A nanobody against a DUF5335 family protein from Colwellia

The surface this nanobody covers, on a DUF5335 family protein from an unclassified Colwellia, is made of one side of a helix, the neighboring strands and a proline-rich tail. All structures and changes in binding here come from a computational model judging predicted interfaces, and none is measured.

Target sequence, possibly one domain of the protein: MTKYEIEPFNWQYLLNQLSIELENKTIHVEIIGESIGDLFKARDMTLIELIYDNKKDTVKIVCDHLVHLIKSPLTISFQQDQGVMNAIEILDDNVKKNVVKFKDPFLVPRP

Starting nanobody: EVQLVESGGGLVQAGGSLRLSCVASGIISIFNPLAWYRQPPGNERDWVATIAIFETDYADSVKGRFTVSRDNAKNTLYLQMNSLEPEDTATYYCWDGRRKIWGQGTLVTVSS

Backbone model:
Amino acid sequence: MTKYEIEPFNWQYLLNQLSIELENKTIHVEIIGESIGDLFKARDMTLIELIYDNKKDTVKIVCDHLVHLIKSPLTISFQQDQGVMNAIEILDDNVKKNVVKFKDPFLVPRP
Amino acid sequence: EVQLVESGGGLVQAGGSLRLSCVASGIISIFNPLAWYRQPPGNERDWVATIAIFETDYADSVKGRFTVSRDNAKNTLYLQMNSLEPEDTATYYCWDGRRKIWGQGTLVTVSS
Repeated sequence: MTKYEIEPFNWQYLLNQLSIELENKTIHVEIIGESIGDLFKARDMTLIELIYDNKKDTVKIVCDHLVHLIKSPLTISFQQDQGVMNAIEILDDNVKKNVVKFKDPFLVPRP
Repeated sequence: EVQLVESGGGLVQAGGSLRLSCVASGIISIFNPLAWYRQPPGNERDWVATIAIFETDYADSVKGRFTVSRDNAKNTLYLQMNSLEPEDTATYYCWDGRRKIWGQGTLVTVSS
């Protein structure tokens, strides 16, 4: 598994582009504490909107049954495994990992 | 409906350079990986290079000589080919991995 940390100046642009690609797609949301492990799981959510609001310094995740706000994110990283980009990880200011997993990941063509 | 059109092929002497272009007729997402393939005369279509949002990858036979790039504002994929060899003679195709569509190809001939 490879993580691609994105620069803060690209957070708004990349999340907006990702939000367009994943609109109405199935995602899973997990929140993982560094010392405690799994704090929260929501599976089979339909994504409505995924944005970074740079005025509020907040990532907003809107699904059909969940609205999740992540204030003051420390890092935002894409996760890729064997040519498949399947998740985004947002580390919040309490060092919790907020992981959005894509049920239908992005494939990289190769013979 | 998106179409891909390659251009920039031609005849070049060994050791020379060419730059190929592939223009898409519509917007292609930055998360959509694009690739170059080539088909030597009488042979199968071979993978050459892939460009994805965070990485590029190349077939061993072209590493160090070819560079793939893209201009998202122009919906254009490029292949810069340097130090060309006669074995690079082929029809070059661009490939959209998400839509599973090919361009029509552009012929590159490398003479000795």

Residues are numbered sequentially along each chain, not by an antibody scheme. Replacements are always in the binder, and each design is compared with the template, the best design so far.

What happens when CDR2 is trimmed with A52->G and I53->V? Computed binding goes down. In the template, A52 rests against the target's V108, while I53 only grazes its L14 and M85. The model finds no reliable placement for the new design. Glycine may loosen the loop as well as remove a contact, but the two effects cannot be separated from that of the valine.

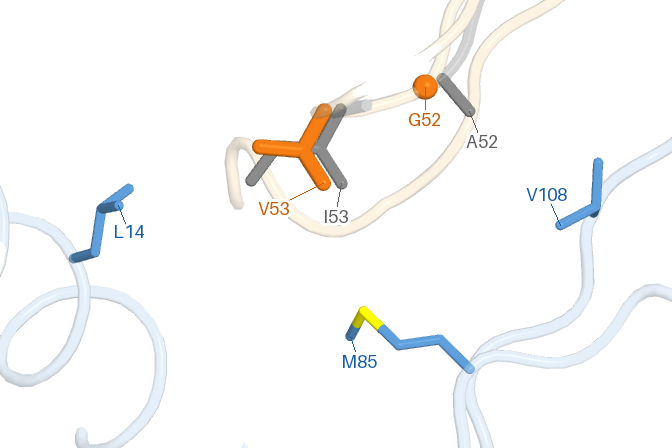
A52->G and I53->V near target L14, M85 and V108, with old side chains gray, new ones orange and target residues blue. The close-ups each come from a single predicted structure, whose polar contacts are dashed; only those that persist from model to model count as bonds in the text.

How does the binder take P33->R in CDR1 with R98->Y in CDR3? The pair is predicted to be deleterious, and the complex becomes uncertain. P33 lies against the target's P109, and R98 forms a salt bridge with its E21. Tyrosine cannot supply that charge, and a long, charged arginine may fit poorly where a compact ring sits.

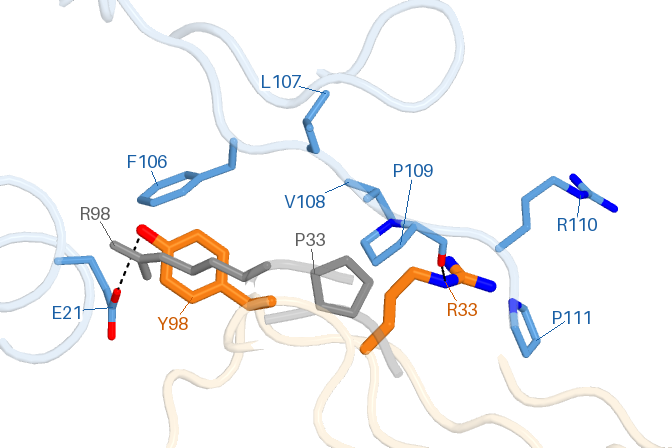
P33->R and R98->Y with target E21 and the tail from F106 to P111.

What if two CDR2 acids become amides, through E55->N and D57->N? The change is predicted to be neutral, so the template stays. E55 hydrogen bonds to the target's Y4 and Q80, and N55 keeps only the bond to Q80. D57's salt bridge with target R110 gives way to a faint touch on V108, and binder R98 now sits near the like charge of target K25. The lost links appear dispensable, perhaps because water competes for them.

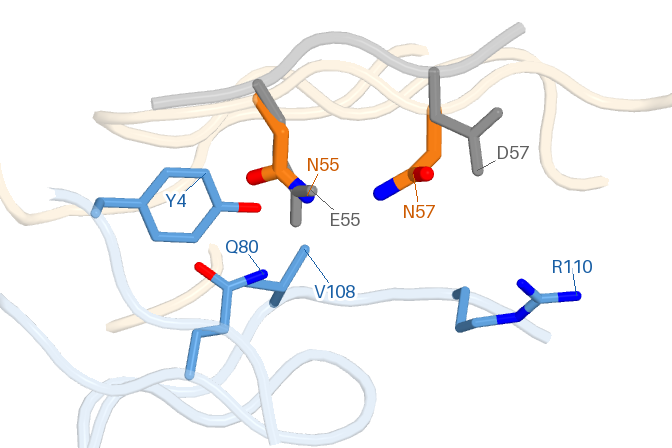
E55->N and D57->N with target Y4, Q80, V108 and R110.

Where do P33->T, G97->N and K100->Q lead? This design comes out behind in the prediction, with no dependable binding arrangement. Of the original residues, only P33 has a steady contact, with target P109; G97 and K100 in CDR3 have none. Losing proline's rigidity is one possible cause, and crowding by the asparagine is another.

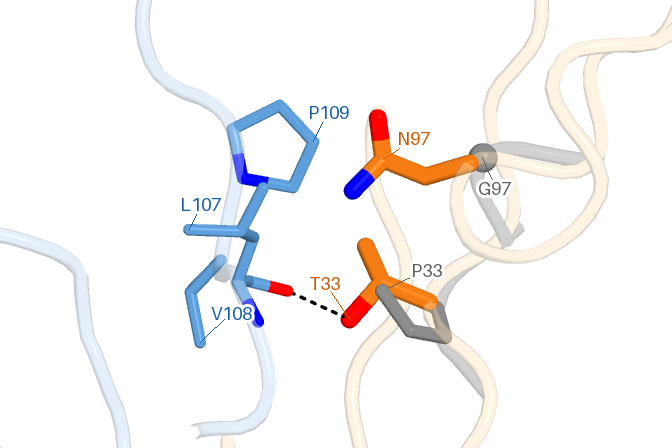
P33->T and G97->N beside target L107, V108 and P109.

What comes of F31->M in CDR1 with G97->A? Computed binding goes up sharply, and this design becomes the template. F31 sits among the target's Q17, L18, F78, M85 and F106; methionine trades M85 for L14 and keeps the rest. A97 adds a methyl group against target P109. Binder S29 and I30 gain hydrogen bonds to target Q17, P33 shifts from target P109 to F106, and E55 loses its bond to target Y4. A flexible side chain may let CDR1 settle against the helix, though the alanine could matter as much.

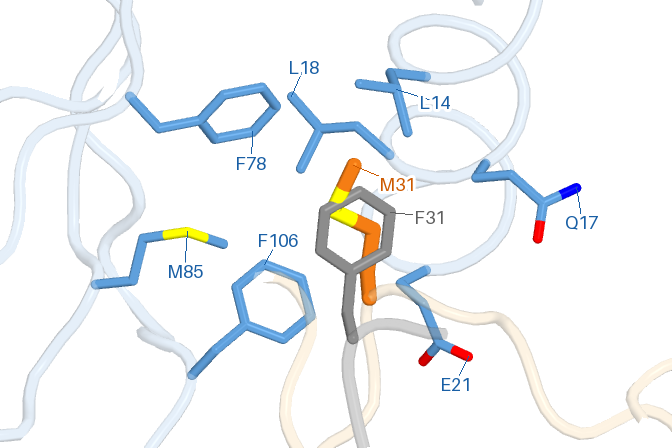
F31->M among target L14, Q17, L18, F78, M85 and F106.

How do S29->N, N32->R and I53->L fare together? They are computed to be strongly unfavorable, and the model cannot settle on a complex. S29 bonds to the backbone of target Q17 and lies against E21, N32 just brushes that glutamate, and I53 leans on target M85. An arginine near an acid offers no guarantee of a salt bridge, and these contacts do not identify the cause.

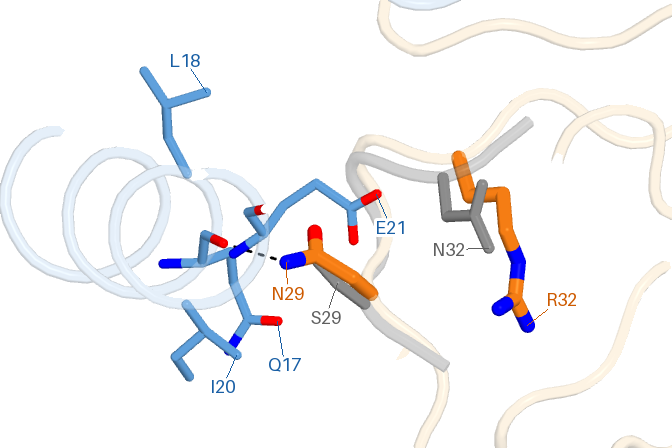
S29->N and N32->R near target Q17, L18, I20 and E21.

And I53->D with E55->T? By the model, this design is far less likely to bind, and its position on the target is unresolved. In this template E55 touches target V108 and pairs with R110, which threonine cannot do by charge. Aspartate replaces a nonpolar contact with target M85, and shielding a charge from water there is plausibly costly.

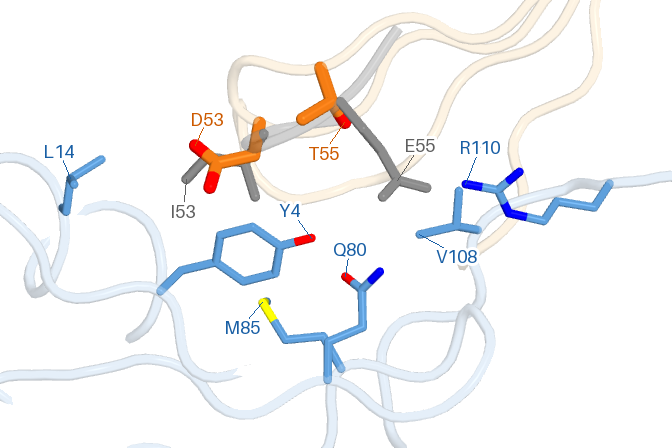
I53->D and E55->T, laid onto the template's pose, near target M85, V108 and R110.

What does restoring phenylalanine, M31->F, do alongside I53->L and K100->Q? Computed binding goes down steeply. F31 keeps the target's Q17, L18, F78 and F106 but loses L14, L53 lets go of target M85, and position 100 still has no steady contact. Binder S29 and I30 lose their hydrogen bonds to target Q17, and S29 leaves E21, although E55 regains target Y4. The rigid ring may displace CDR1, but leucine is also a suspect, since both designs carrying it fall well behind.

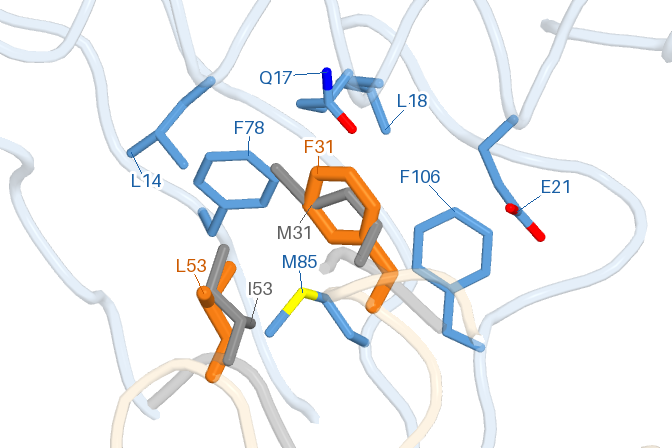
M31->F and I53->L with target L14, Q17, L18, F78, M85 and F106.

What is the effect of P33->I with R98->N? It is predicted to be highly deleterious, leaving no trustworthy complex. P33 now nestles against the target's F106, L107 and V108. R98 bridges helix and tail, pairing with target E21 and D104, bonding to the backbone of E21, D104 and P105, and lying against F106. Asparagine lacks both the reach and the charge, which probably contributes.

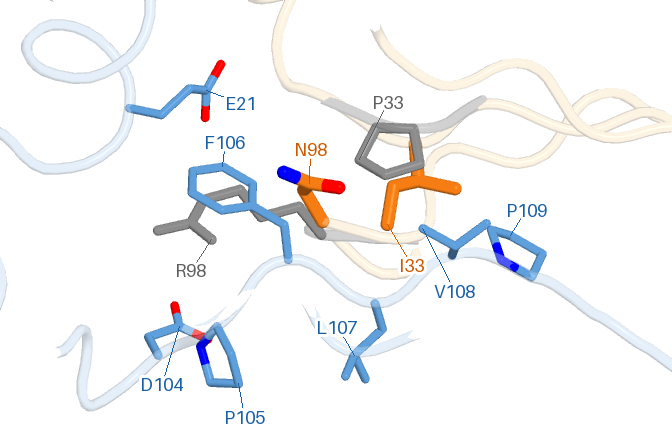
P33->I and R98->N, laid onto the template's pose, with target E21 and D104 through P109.

How does S29->T work with W95->S? The design comes out far behind in the prediction and has no well-defined placement. Threonine keeps the hydroxyl of S29 but adds a branch beside target Q17 and E21. Serine removes the CDR3 ring that covers target P109. Prolines stack well on aromatic rings, so that loss is a reasonable, though unisolated, explanation.

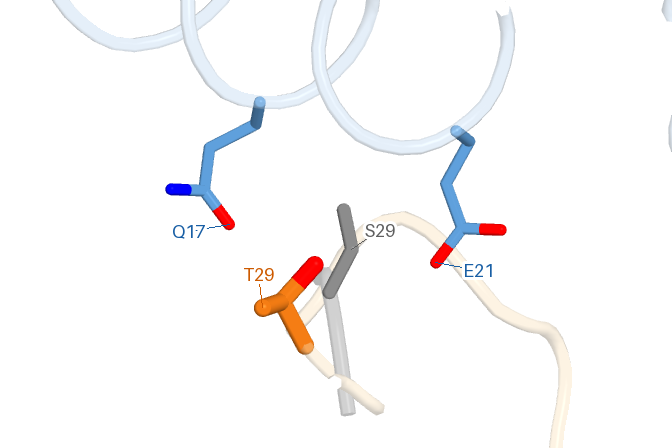
S29->T, laid onto the template's pose, beside target Q17 and E21.

What follows from M31->Y and N32->K? The pair is computed to be very unfavorable, with no clear binding geometry. Tyrosine would bring a stiff ring and a hydroxyl to the largely nonpolar site that M31 fills between the target's L14, L18, F78 and F106. Lysine, like the earlier arginine, brings no overall benefit to its design despite N32's nearness to target E21.

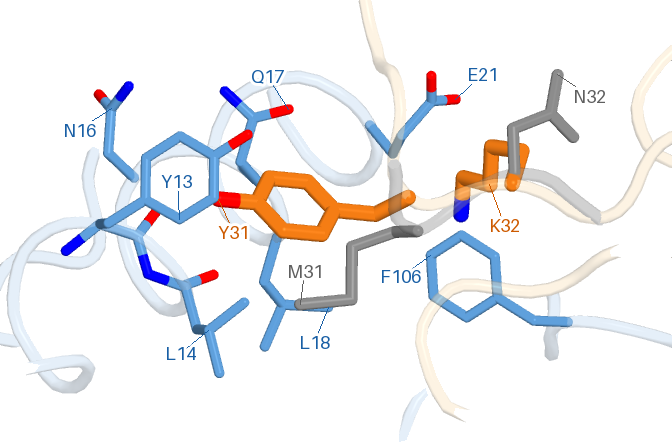
M31->Y and N32->K, laid onto the template's pose, near target L14, Q17, L18, E21 and F106.

What about A97->P and R99->H in CDR3? The model finds this design much less likely to bind and cannot place it reliably. A97 touches target P109, and R99 forms a salt bridge with target E21 in this template. Proline may bend the short loop, while histidine, mostly uncharged at neutral pH, is a poor substitute for arginine.

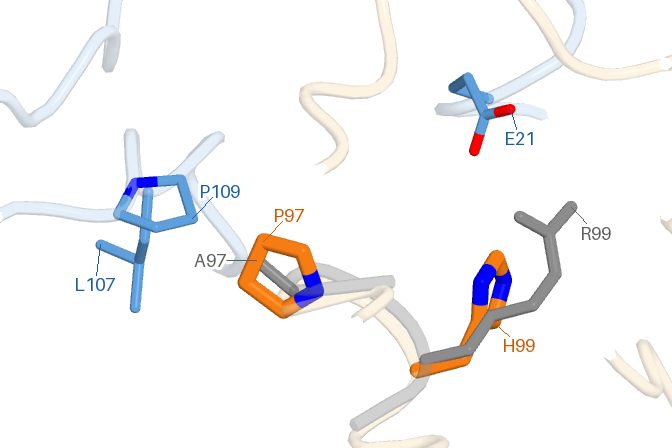
A97->P and R99->H, laid onto the template's pose, with target E21, L107 and P109.

How does the interface respond to N32->S and F54->G? Computed binding goes down a long way, and no arrangement is convincing. N32 makes only slight contact with target E21, whereas F54 spreads over the target's Y4, I6, F78 and M85. Glycine would leave that hydrophobic patch bare, making it the likelier cause.

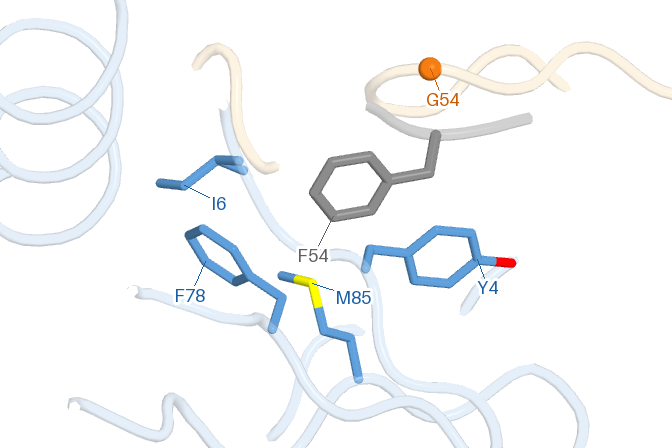
F54->G, laid onto the template's pose, at target Y4, I6, F78 and M85.

Where does M31->L with I53->V leave us? The pair is predicted to be beneficial and is carried into the template. L31 holds the target's Q17, L18, F78 and F106 but not L14, and V53 keeps target M85. Yet binder S29 loses its bond to the backbone of target Q17, I30 loses its contacts with Q17, and R98 nears target K25. The contacts do not explain the gain. Valine's success here does cast suspicion on the glycine in the first design, although the template differs.

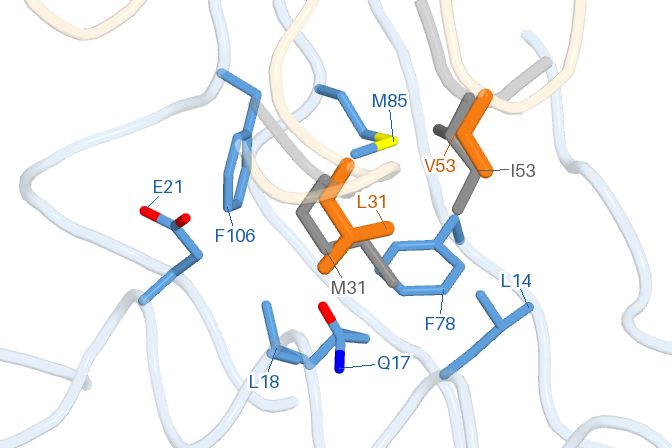
M31->L and I53->V with target L14, Q17, L18, F78, M85 and F106.

What do S29->N, W95->F and K100->Q do in combination? This design comes out ahead in the prediction and takes over as the template. S29 bonds to target Q17 and touches E21; N29 keeps both, adds a bond to Q17's backbone and lies against that residue. F95 covers target P109 as tryptophan did, and Q100 remains without a steady contact. Binder I30 returns to target Q17, and R98 moves clear of target K25. The amide may secure CDR1, but it also appears in an earlier losing design, so any benefit seems to depend on context.

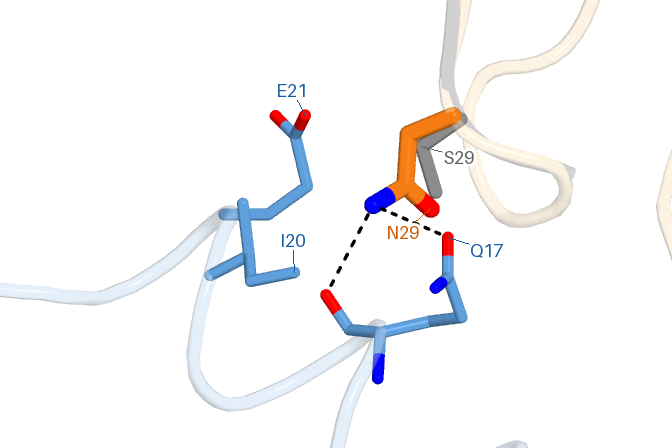
S29->N beside target Q17, I20 and E21.

What happens with leucines at two sites, P33->L and F54->L? They are computed to be strongly unfavorable, and the predicted complex is doubtful. P33 fits against the target's F106 and V108, and F54 against its Y4, L14, F78 and M85. Leucine is hydrophobic too, but offers neither proline's backbone constraint nor phenylalanine's flat face, so shape probably matters.

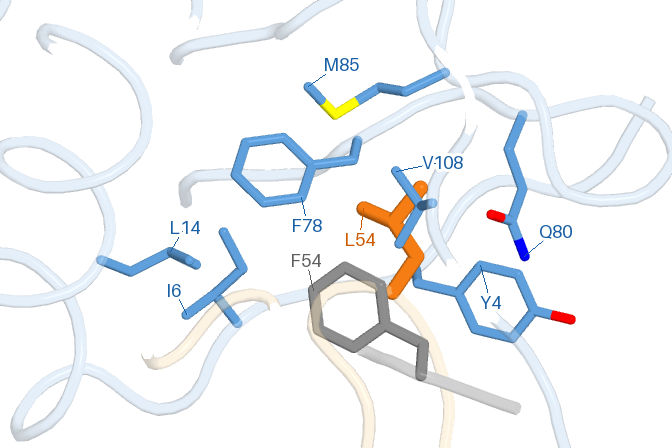
F54->L among target Y4, L14, F78 and M85.

How do P33->I and A35->V turn out? By the model, the design is far less likely to bind, with no secure placement. P33 meets target F106 and V108, and A35 meets P109. Branched side chains may crowd the tail where it lies close to the nanobody.

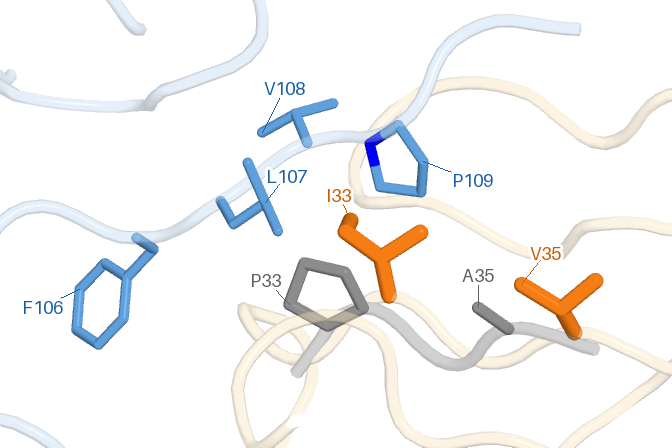
P33->I and A35->V along target F106, L107, V108 and P109.

What is the result of L31->G with R98->A? It is predicted to be severely deleterious, and the model yields no credible complex. Glycine removes the side chain lodged among the target's Q17, L18, F78 and F106. Alanine cannot make R98's salt bridges to target E21 and D104 or its bonds to the tail's backbone. Either loss could account for the drop.

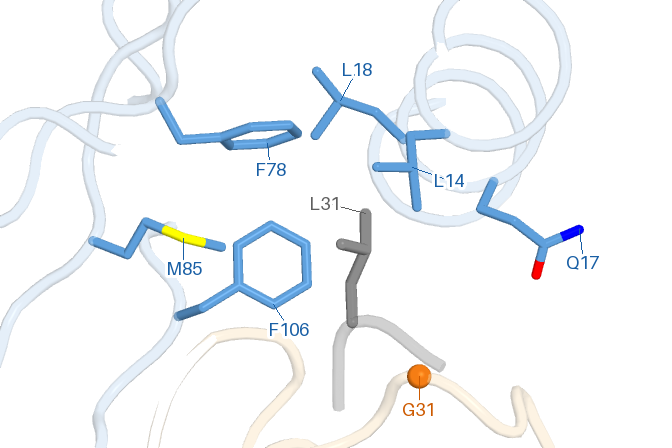
L31->G, laid onto the template's pose, among target Q17, L18, F78 and F106.

The best design overall carries S29->N, F31->L, I53->V, W95->F, G97->A and K100->Q. It comes out far ahead of the start in the prediction, and the model is confident of its interface.

Final nanobody: EVQLVESGGGLVQAGGSLRLSCVASGIINILNPLAWYRQPPGNERDWVATIAVFETDYADSVKGRFTVSRDNAKNTLYLQMNSLEPEDTATYYCFDARRQIWGQGTLVTVSS

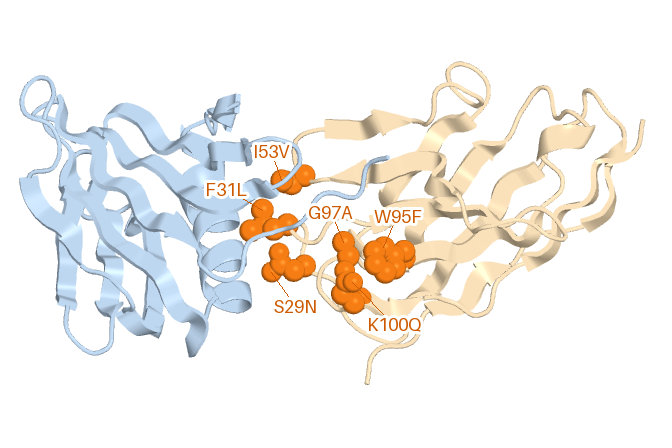
The final complex, target pale blue and binder pale orange, with side chains that differ from the start as orange spheres.

What does this target want from a binder? Since replacements come in groups, each preference is an inference. The predictions favor leucine or methionine at binder position 31, against target L18, F78 and F106, and phenylalanine at 54, over target Y4, F78 and M85, with valine or isoleucine at 53. Along the target's tail they favor proline at 33, alanines at 35, 52 and 97, and an aromatic ring at 95, with framework W47 against target R110 and P111. For polar contacts they favor arginine at 98, spanning target E21 and D104, and asparagine or serine at 29, facing target Q17. The acids at 55 and 57 appear negotiable.

The predictions weigh against rings at 31, glycine at 31, 52 or 54, leucine or aspartate at 53, and basic residues at 32. Every design that gives up the binder's P33, F54 or R98 comes out behind in the prediction, so those are the residues to keep.